# A nanobody against UPF0102 protein CSB33_01035

The target is the bacterial UPF0102 protein CSB33_01035: MTALSRDFGRRCEERAAAWLAEQGYEILERNYVTPLGEIDLIARDRDVTVFIEVKARRDTRFGHPKQAVNRRKQEKLRRAGLFYLKSVQKTGCRMRFDVVAMIVPETGAPQMELIRNAF

The starting nanobody, numbered sequentially along its chain, is: QVQLVESGGGLVQVGGSLRLSCVVSGSIPSLGLLGWYRQAPGKRREMVADIYRSGSTKYAGSVKGRFTISRDNAKKTSYLQMNNVKPEDTGVYYCRLLTYGDYWGQGTQVTVSS

This is the structural model for those sequences.
Amino acid sequence: MTALSRDFGRRCEERAAAWLAEQGYEILERNYVTPLGEIDLIARDRDVTVFIEVKARRDTRFGHPKQAVNRRKQEKLRRAGLFYLKSVQKTGCRMRFDVVAMIVPETGAPQMELIRNAF
Amino acid sequence: QVQLVESGGGLVQVGGSLRLSCVVSGSIPSLGLLGWYRQAPGKRREMVADIYRSGSTKYAGSVKGRFTISRDNAKKTSYLQMNNVKPEDTGVYYCRLLTYGDYWGQGTQVTVSS
Repeated sequence: MTALSRDFGRRCEERAAAWLAEQGYEILERNYVTPLGEIDLIARDRDVTVFIEVKARRDTRFGHPKQAVNRRKQEKLRRAGLFYLKSVQKTGCRMRFDVVAMIVPETGAPQMELIRNAF
Repeated sequence: QVQLVESGGGLVQVGGSLRLSCVVSGSIPSLGLLGWYRQAPGKRREMVADIYRSGSTKYAGSVKGRFTISRDNAKKTSYLQMNNVKPEDTGVYYCRLLTYGDYWGQGTQVTVSS
């Protein structure tokens, strides 16, 4: 992963966090690192703890971003989510996995889509 | 309506210290993620430090070990302690609150002089 690609990803995650806050989410963590991997965003939607994967692309010339998270990544995210809940002593809380799909053009505002309960 | 008011900016000598404060006023359902960002002339606004509701923190690599973010939830205030400042720390510093909305202060100028 190049420095430019990492910077793009971080900026997209920042945009996603701001956008989710406007959608009524409380942002709890960004780029949360666990022994099982990094979680892009952790938020609260009412009484549900939500783990969020941000999927971003610069434009649509090569197709839309894949919204689906592959099964291996899903399992890693489930395990990382449980690790988080244990670390904050909230293992009894409901959890959910959302995806933010984002297309970022060279100019203009990004196109944002929230897929609730994606897996 | 929610307002964020920064204070504590000004002129500081290289190697010196400065403490920024941000007071959140207005009706909010929770005091969520608080952050400090900065913008130098001709550059993008960049994250300096975040402090999460849990109390955990994250820092930009360029300030780690020199700056400390903290929060006082009773006073609805976040602080940025800037130690051992460098010329590249010069810029406008913005307070940010992410809760059920994305809120920003007006900014306070920090100028590091040699």

Every structure and effect described here is predicted, and none rests on a binding measurement.

## CDR3 and CDR2

The L98M+D102G mutant's affinity probably sinks far below that of the starting design, our running best. In the binder's CDR3, Leu98 originally rests against target Ile27, and Asp102 against target Ala18. Methionine is more flexible than leucine and glycine has no side chain, so either could loosen the fit. The mutant has no reliable placement on the target, and we cannot apportion the blame.

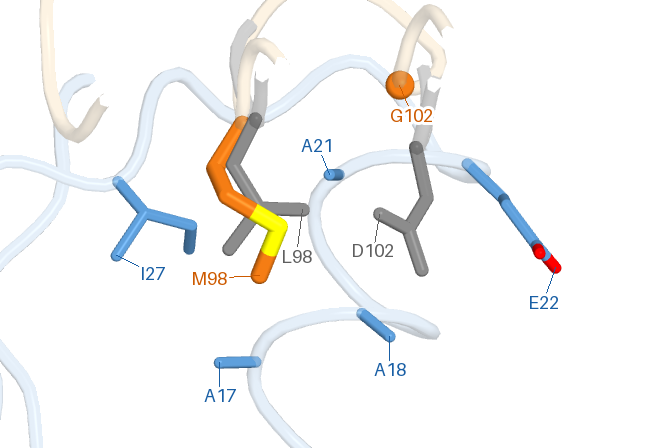
L98M+D102G near target Ala18 and Ile27, with old side chains gray, new ones orange and target residues blue. Only one of the repeated predictions is pictured each time, with dashes for its possible hydrogen bonds; the text follows the consensus of the predictions, so the two can differ.

A change is made in CDR2: Y52K. The predicted outcome for binding is a steep decline. The binder's Tyr52 lies across target Leu28, Glu29 and Arg30, whereas the lysine version finds no convincing pose. Lysine presumably lacks the broad surface that the aromatic ring offers.

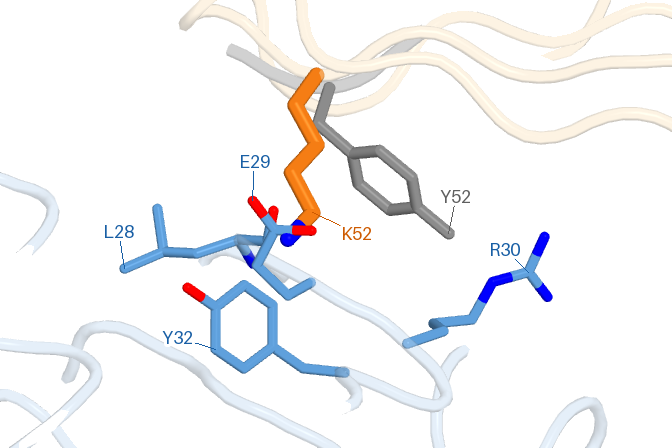
Y52K overlaid on the earlier pose, beside target Leu28, Glu29 and Arg30.

When S54G is applied, binding should weaken. Ser54 in CDR2 hydrogen-bonds to target Glu29, a natural pairing of hydroxyl and carboxylate. Glycine removes the hydroxyl and frees the backbone, which may be why the complex becomes uncertain.

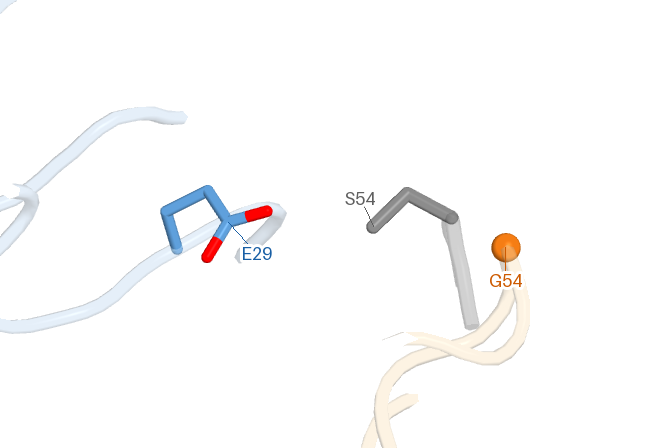
S54G beside target Glu29.

The R53S mutant's affinity probably stays level with the running best, which we keep. Arg53 in CDR2 forms a salt bridge with target Glu26 but also sits near the target's positive Arg44. Serine gives up both the attraction and the repulsion, and merely grazes target Leu28. Backbone hydrogen bonds also appear from binder Leu33 to target Ile27 and from binder Tyr100 to target Tyr25, so gains and losses may cancel.

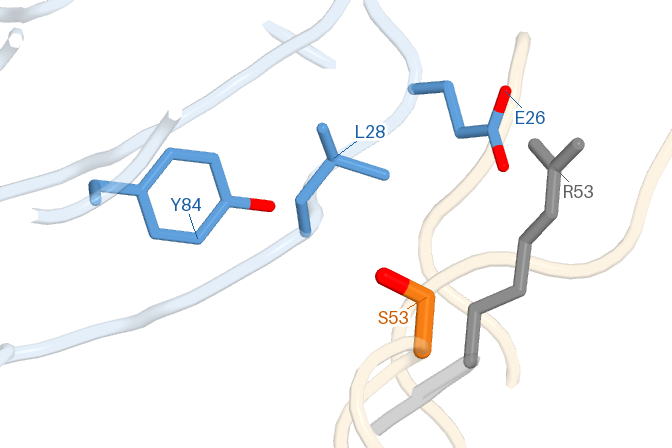
R53S with target Glu26, Leu28 and Tyr84.

## Around target Glu26

A change is made in CDR1: G32L. The expected result is a large drop in binding. The binder's Gly32 only brushes target Glu26, and with leucine there no dependable pose emerges. A position with little contact can still matter, perhaps because it has no room for a large side chain or needs glycine's backbone freedom.

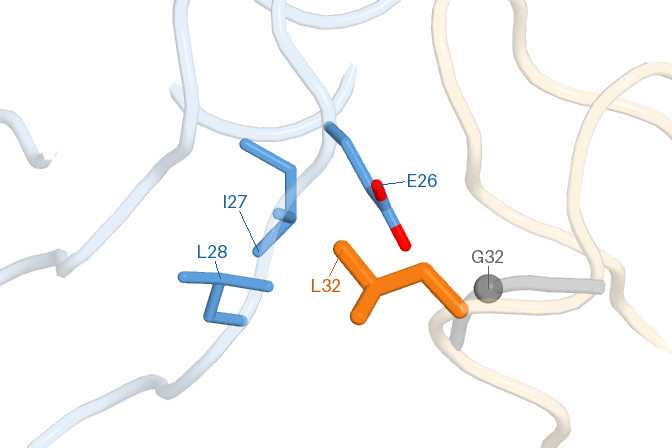
G32L overlaid on the earlier pose, near target Glu26, Ile27 and Leu28.

With Y100N, the hold on the target should weaken sharply. Tyr100 in CDR3 covers target Gly24, Tyr25 and Glu26. Asparagine is polar and much smaller, so it probably cannot replace that packing, and the binder's position becomes unclear.

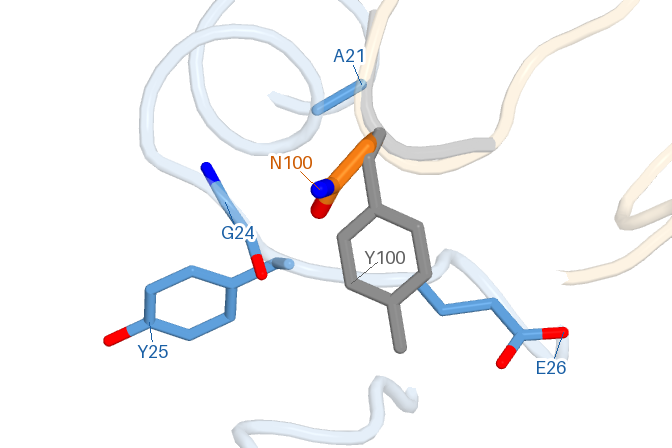
Y100N overlaid on the earlier pose, near target Gly24, Tyr25 and Glu26.

## The target strand from Ile27 to Asn31

The R53V+D102S mutant's affinity probably rises, making it the new running best. Binder Val53 trades arginine's salt bridge for packing and a backbone hydrogen bond with target Leu28, a suitable partner for a hydrophobic, strand-favoring residue. Binder Ser102 keeps the contact with target Ala18 and adds packing and a backbone hydrogen bond with Glu22, an acid that aspartate would tend to repel. Binder Leu33 and Leu98 also gain backbone bonds to target Ile27. Neither change is tested alone, so the credit belongs to the pair.

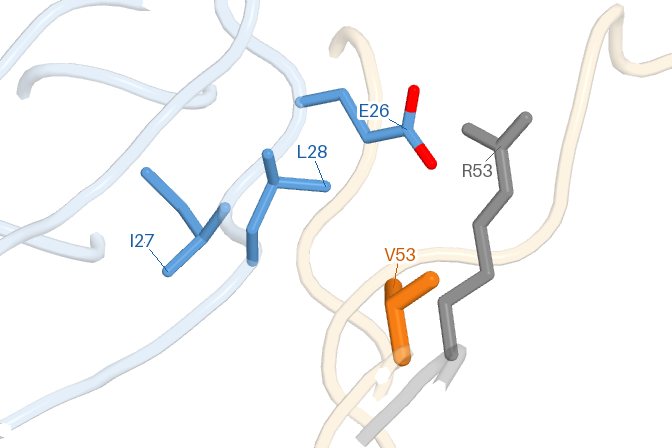
R53V near target Glu26, Ile27 and Leu28.

Another change is made in CDR2: D50E. The predicted outcome is an improvement, and it is carried forward. Binder Asp50 already forms a salt bridge with target Arg30. Glutamate, one carbon longer, keeps the bridge and also packs against the arginine. That extra reach plausibly explains the gain, even though binder Tyr52 loses its packing on target Leu28.

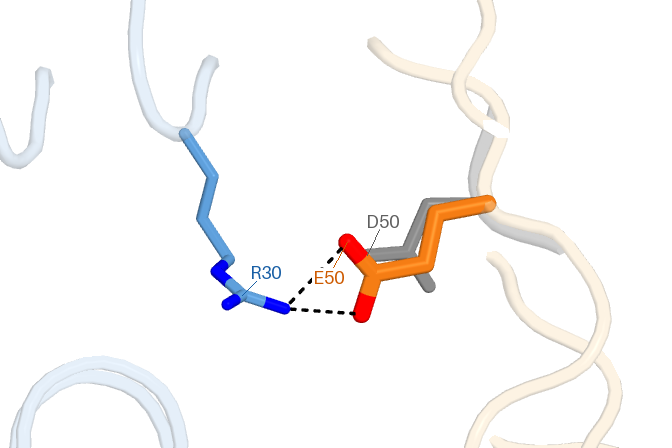
D50E beside target Arg30.

When K58N is applied, binding should weaken greatly. Lys58 in CDR2 leans on target Asn31. The shorter, uncharged asparagine may not reach as far, although that modest contact hardly explains why the mutant has no trustworthy pose.

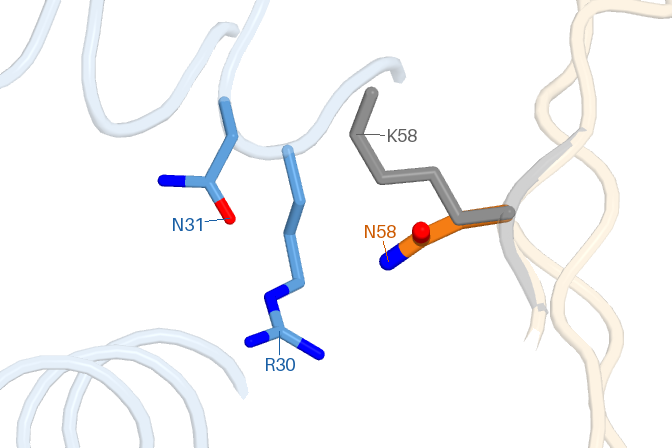
K58N overlaid on the earlier pose, near target Arg30 and Asn31.

The G32K mutant's affinity probably falls well below the running best. Binder Gly32 now skims target Glu26 and Ile27. Lysine might seem a good partner for the glutamate, yet it leaves the complex unresolved, just as leucine does. Since a charged and a hydrophobic replacement fare alike, size or backbone shape is the likelier issue.

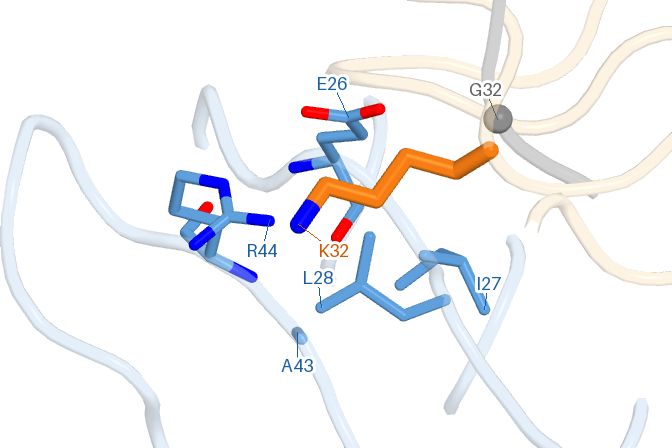
G32K overlaid on the earlier pose, near target Glu26, Ile27, Leu28 and Arg44.

## Where the target's helix meets its strand

Two changes are made together: L33D+G101H. The computed outcome is a severe decline. Leu33 in CDR1 packs against target Ile27 and Arg30, while Gly101 in CDR3 makes a backbone hydrogen bond to Ala21 on the target's helix. Aspartate puts charge beside a hydrophobic residue, and histidine adds bulk at a close approach. Either could explain the absence of a credible pose.

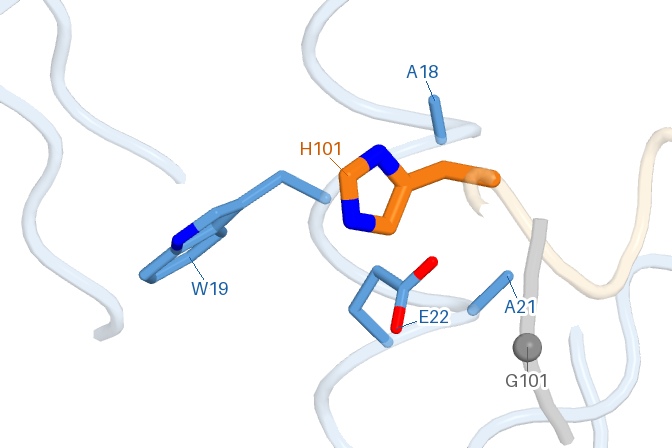
G101H overlaid on the earlier pose, near target Ala18, Trp19, Ala21 and Glu22.

With E50D+G101R, binding should become much weaker. Neither the binder's salt bridge from position 50 to target Arg30 nor its backbone bond from 101 to Ala21 can be located with confidence. Asp50 simply restores an earlier design that docks well, so suspicion falls mainly on Arg101. Like histidine, it is probably too large to sit against the helix.

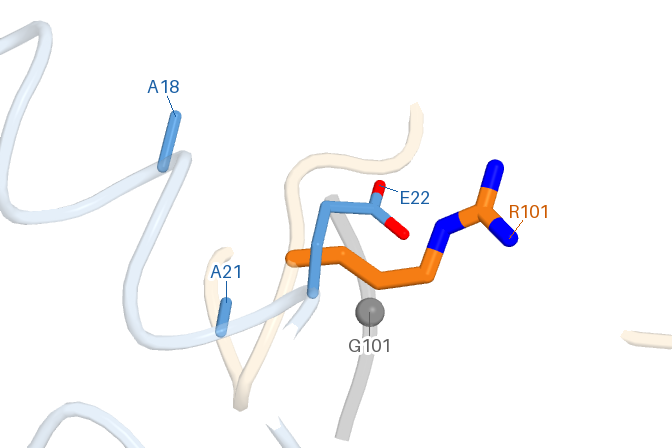
G101R overlaid on the earlier pose, near target Ala18, Ala21 and Glu22.

The T99S mutant's affinity probably rises above the running best, and we keep it. Thr99 in CDR3 makes only glancing contact with target Tyr25 and Glu26. Serine, lacking a methyl group, does the same and also grazes Ala21, while binder Tyr100 stops packing on target Tyr25. These contacts do not explain the gain.

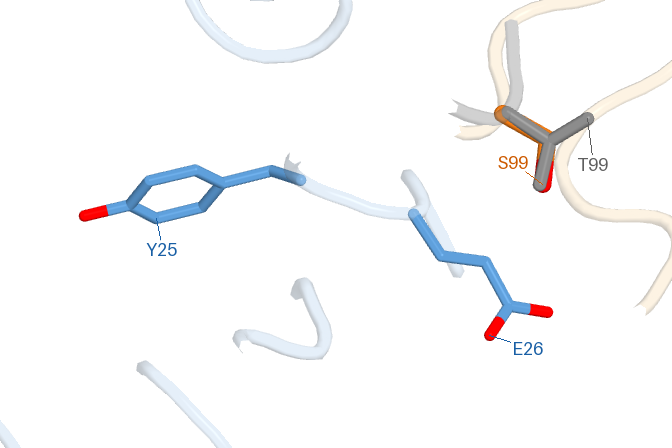
T99S near target Tyr25 and Glu26.

A neighboring change is made: Y100S. The predicted result is a large loss of binding. Binder Ser100 retains tyrosine's backbone bond to target Tyr25 and adds a hydrogen bond to the backbone of Gly24, but it no longer packs on Glu26. Together with the asparagine mutant, this suggests that a small polar group cannot substitute for the ring.

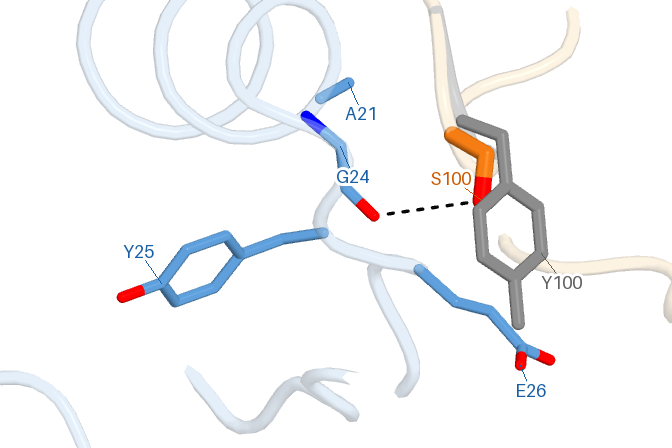
Y100S with target Ala21, Gly24, Tyr25 and Glu26.

When Y52M+L98I is applied, the interaction should weaken markedly. Binder Met52 keeps tyrosine's contact with target Glu29 but loses Arg30. Binder Leu98 nestles among target Ala17, Ala18, Ala21 and Ile27, with a backbone bond to Ile27, whereas Ile98 retains only the Ile27 packing. Binder Leu33 loses its contacts too. Isoleucine branches nearer the backbone and may fit poorly, though the two changes cannot be separated.

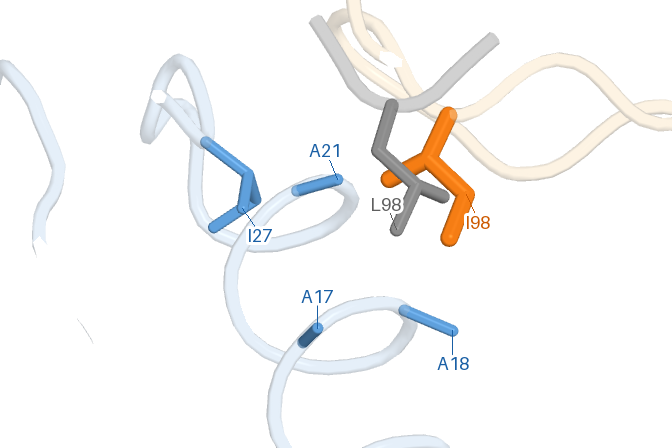
L98I among target Ala17, Ala18, Ala21 and Ile27.

The L98I+Y100S mutant's affinity probably sinks far below the running best. It alters both the leucine wedged between the target's helix and Ile27 and the ring lying on target Glu26. Y100S alone is already costly but still yields a defined pose. Here none emerges, hinting that isoleucine disturbs the fit further.

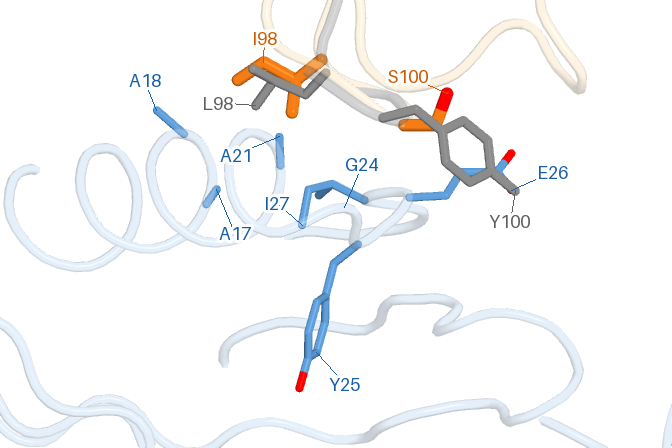
L98I+Y100S near target Ala17, Ala18, Ala21, Tyr25, Glu26 and Ile27.

## What this target wants from a binder

The best design overall carries D50E+R53V+T99S+D102S. It has a confidently modelled interface and is predicted to bind far better than the start. Its sequence is: QVQLVESGGGLVQVGGSLRLSCVVSGSIPSLGLLGWYRQAPGKRREMVAEIYVSGSTKYAGSVKGRFTISRDNAKKTSYLQMNNVKPEDTGVYYCRLLSYGSYWGQGTQVTVSS

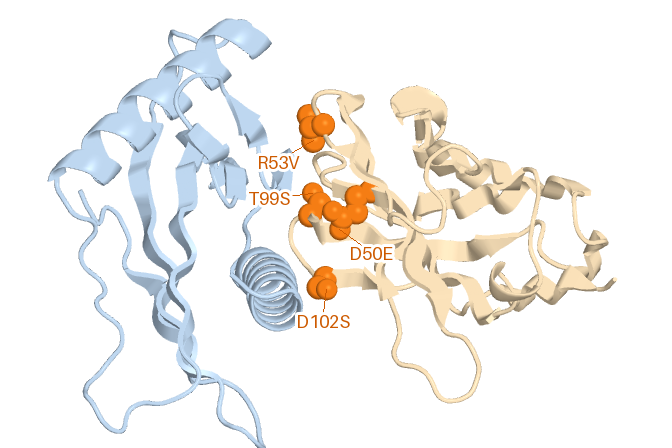
The final complex, with the target pale blue, the binder pale orange and side chains that differ from the start as orange spheres.

The predictions favor a binder that follows the target's backbone closely. Binder residues 33 and 98 make backbone hydrogen bonds to target Ile27, 53 to Leu28, 100 to Tyr25 and 101 to Ala21. Around these bonds, the favored side chains are hydrophobic or aromatic: Leu33 and Leu98 against target Ile27, Val53 against Leu28, Tyr52 across Glu29 and Arg30, and Tyr100 on Glu26.

Polar partners complete the modelled interface. Binder Glu50 pairs with target Arg30, the serines at 54 and 56 with Glu29, Ser30 with Glu26, and Lys58 with Asn31. Serine is also favored at binder position 99 and, alongside Val53, at 102.

The predictions argue against bulky replacements for the binder's Gly32 and Gly101, against giving up either tyrosine ring, and against shortening Lys58 or removing the Ser54 hydroxyl. Leu98 is safest left alone, although it is only ever changed together with another residue.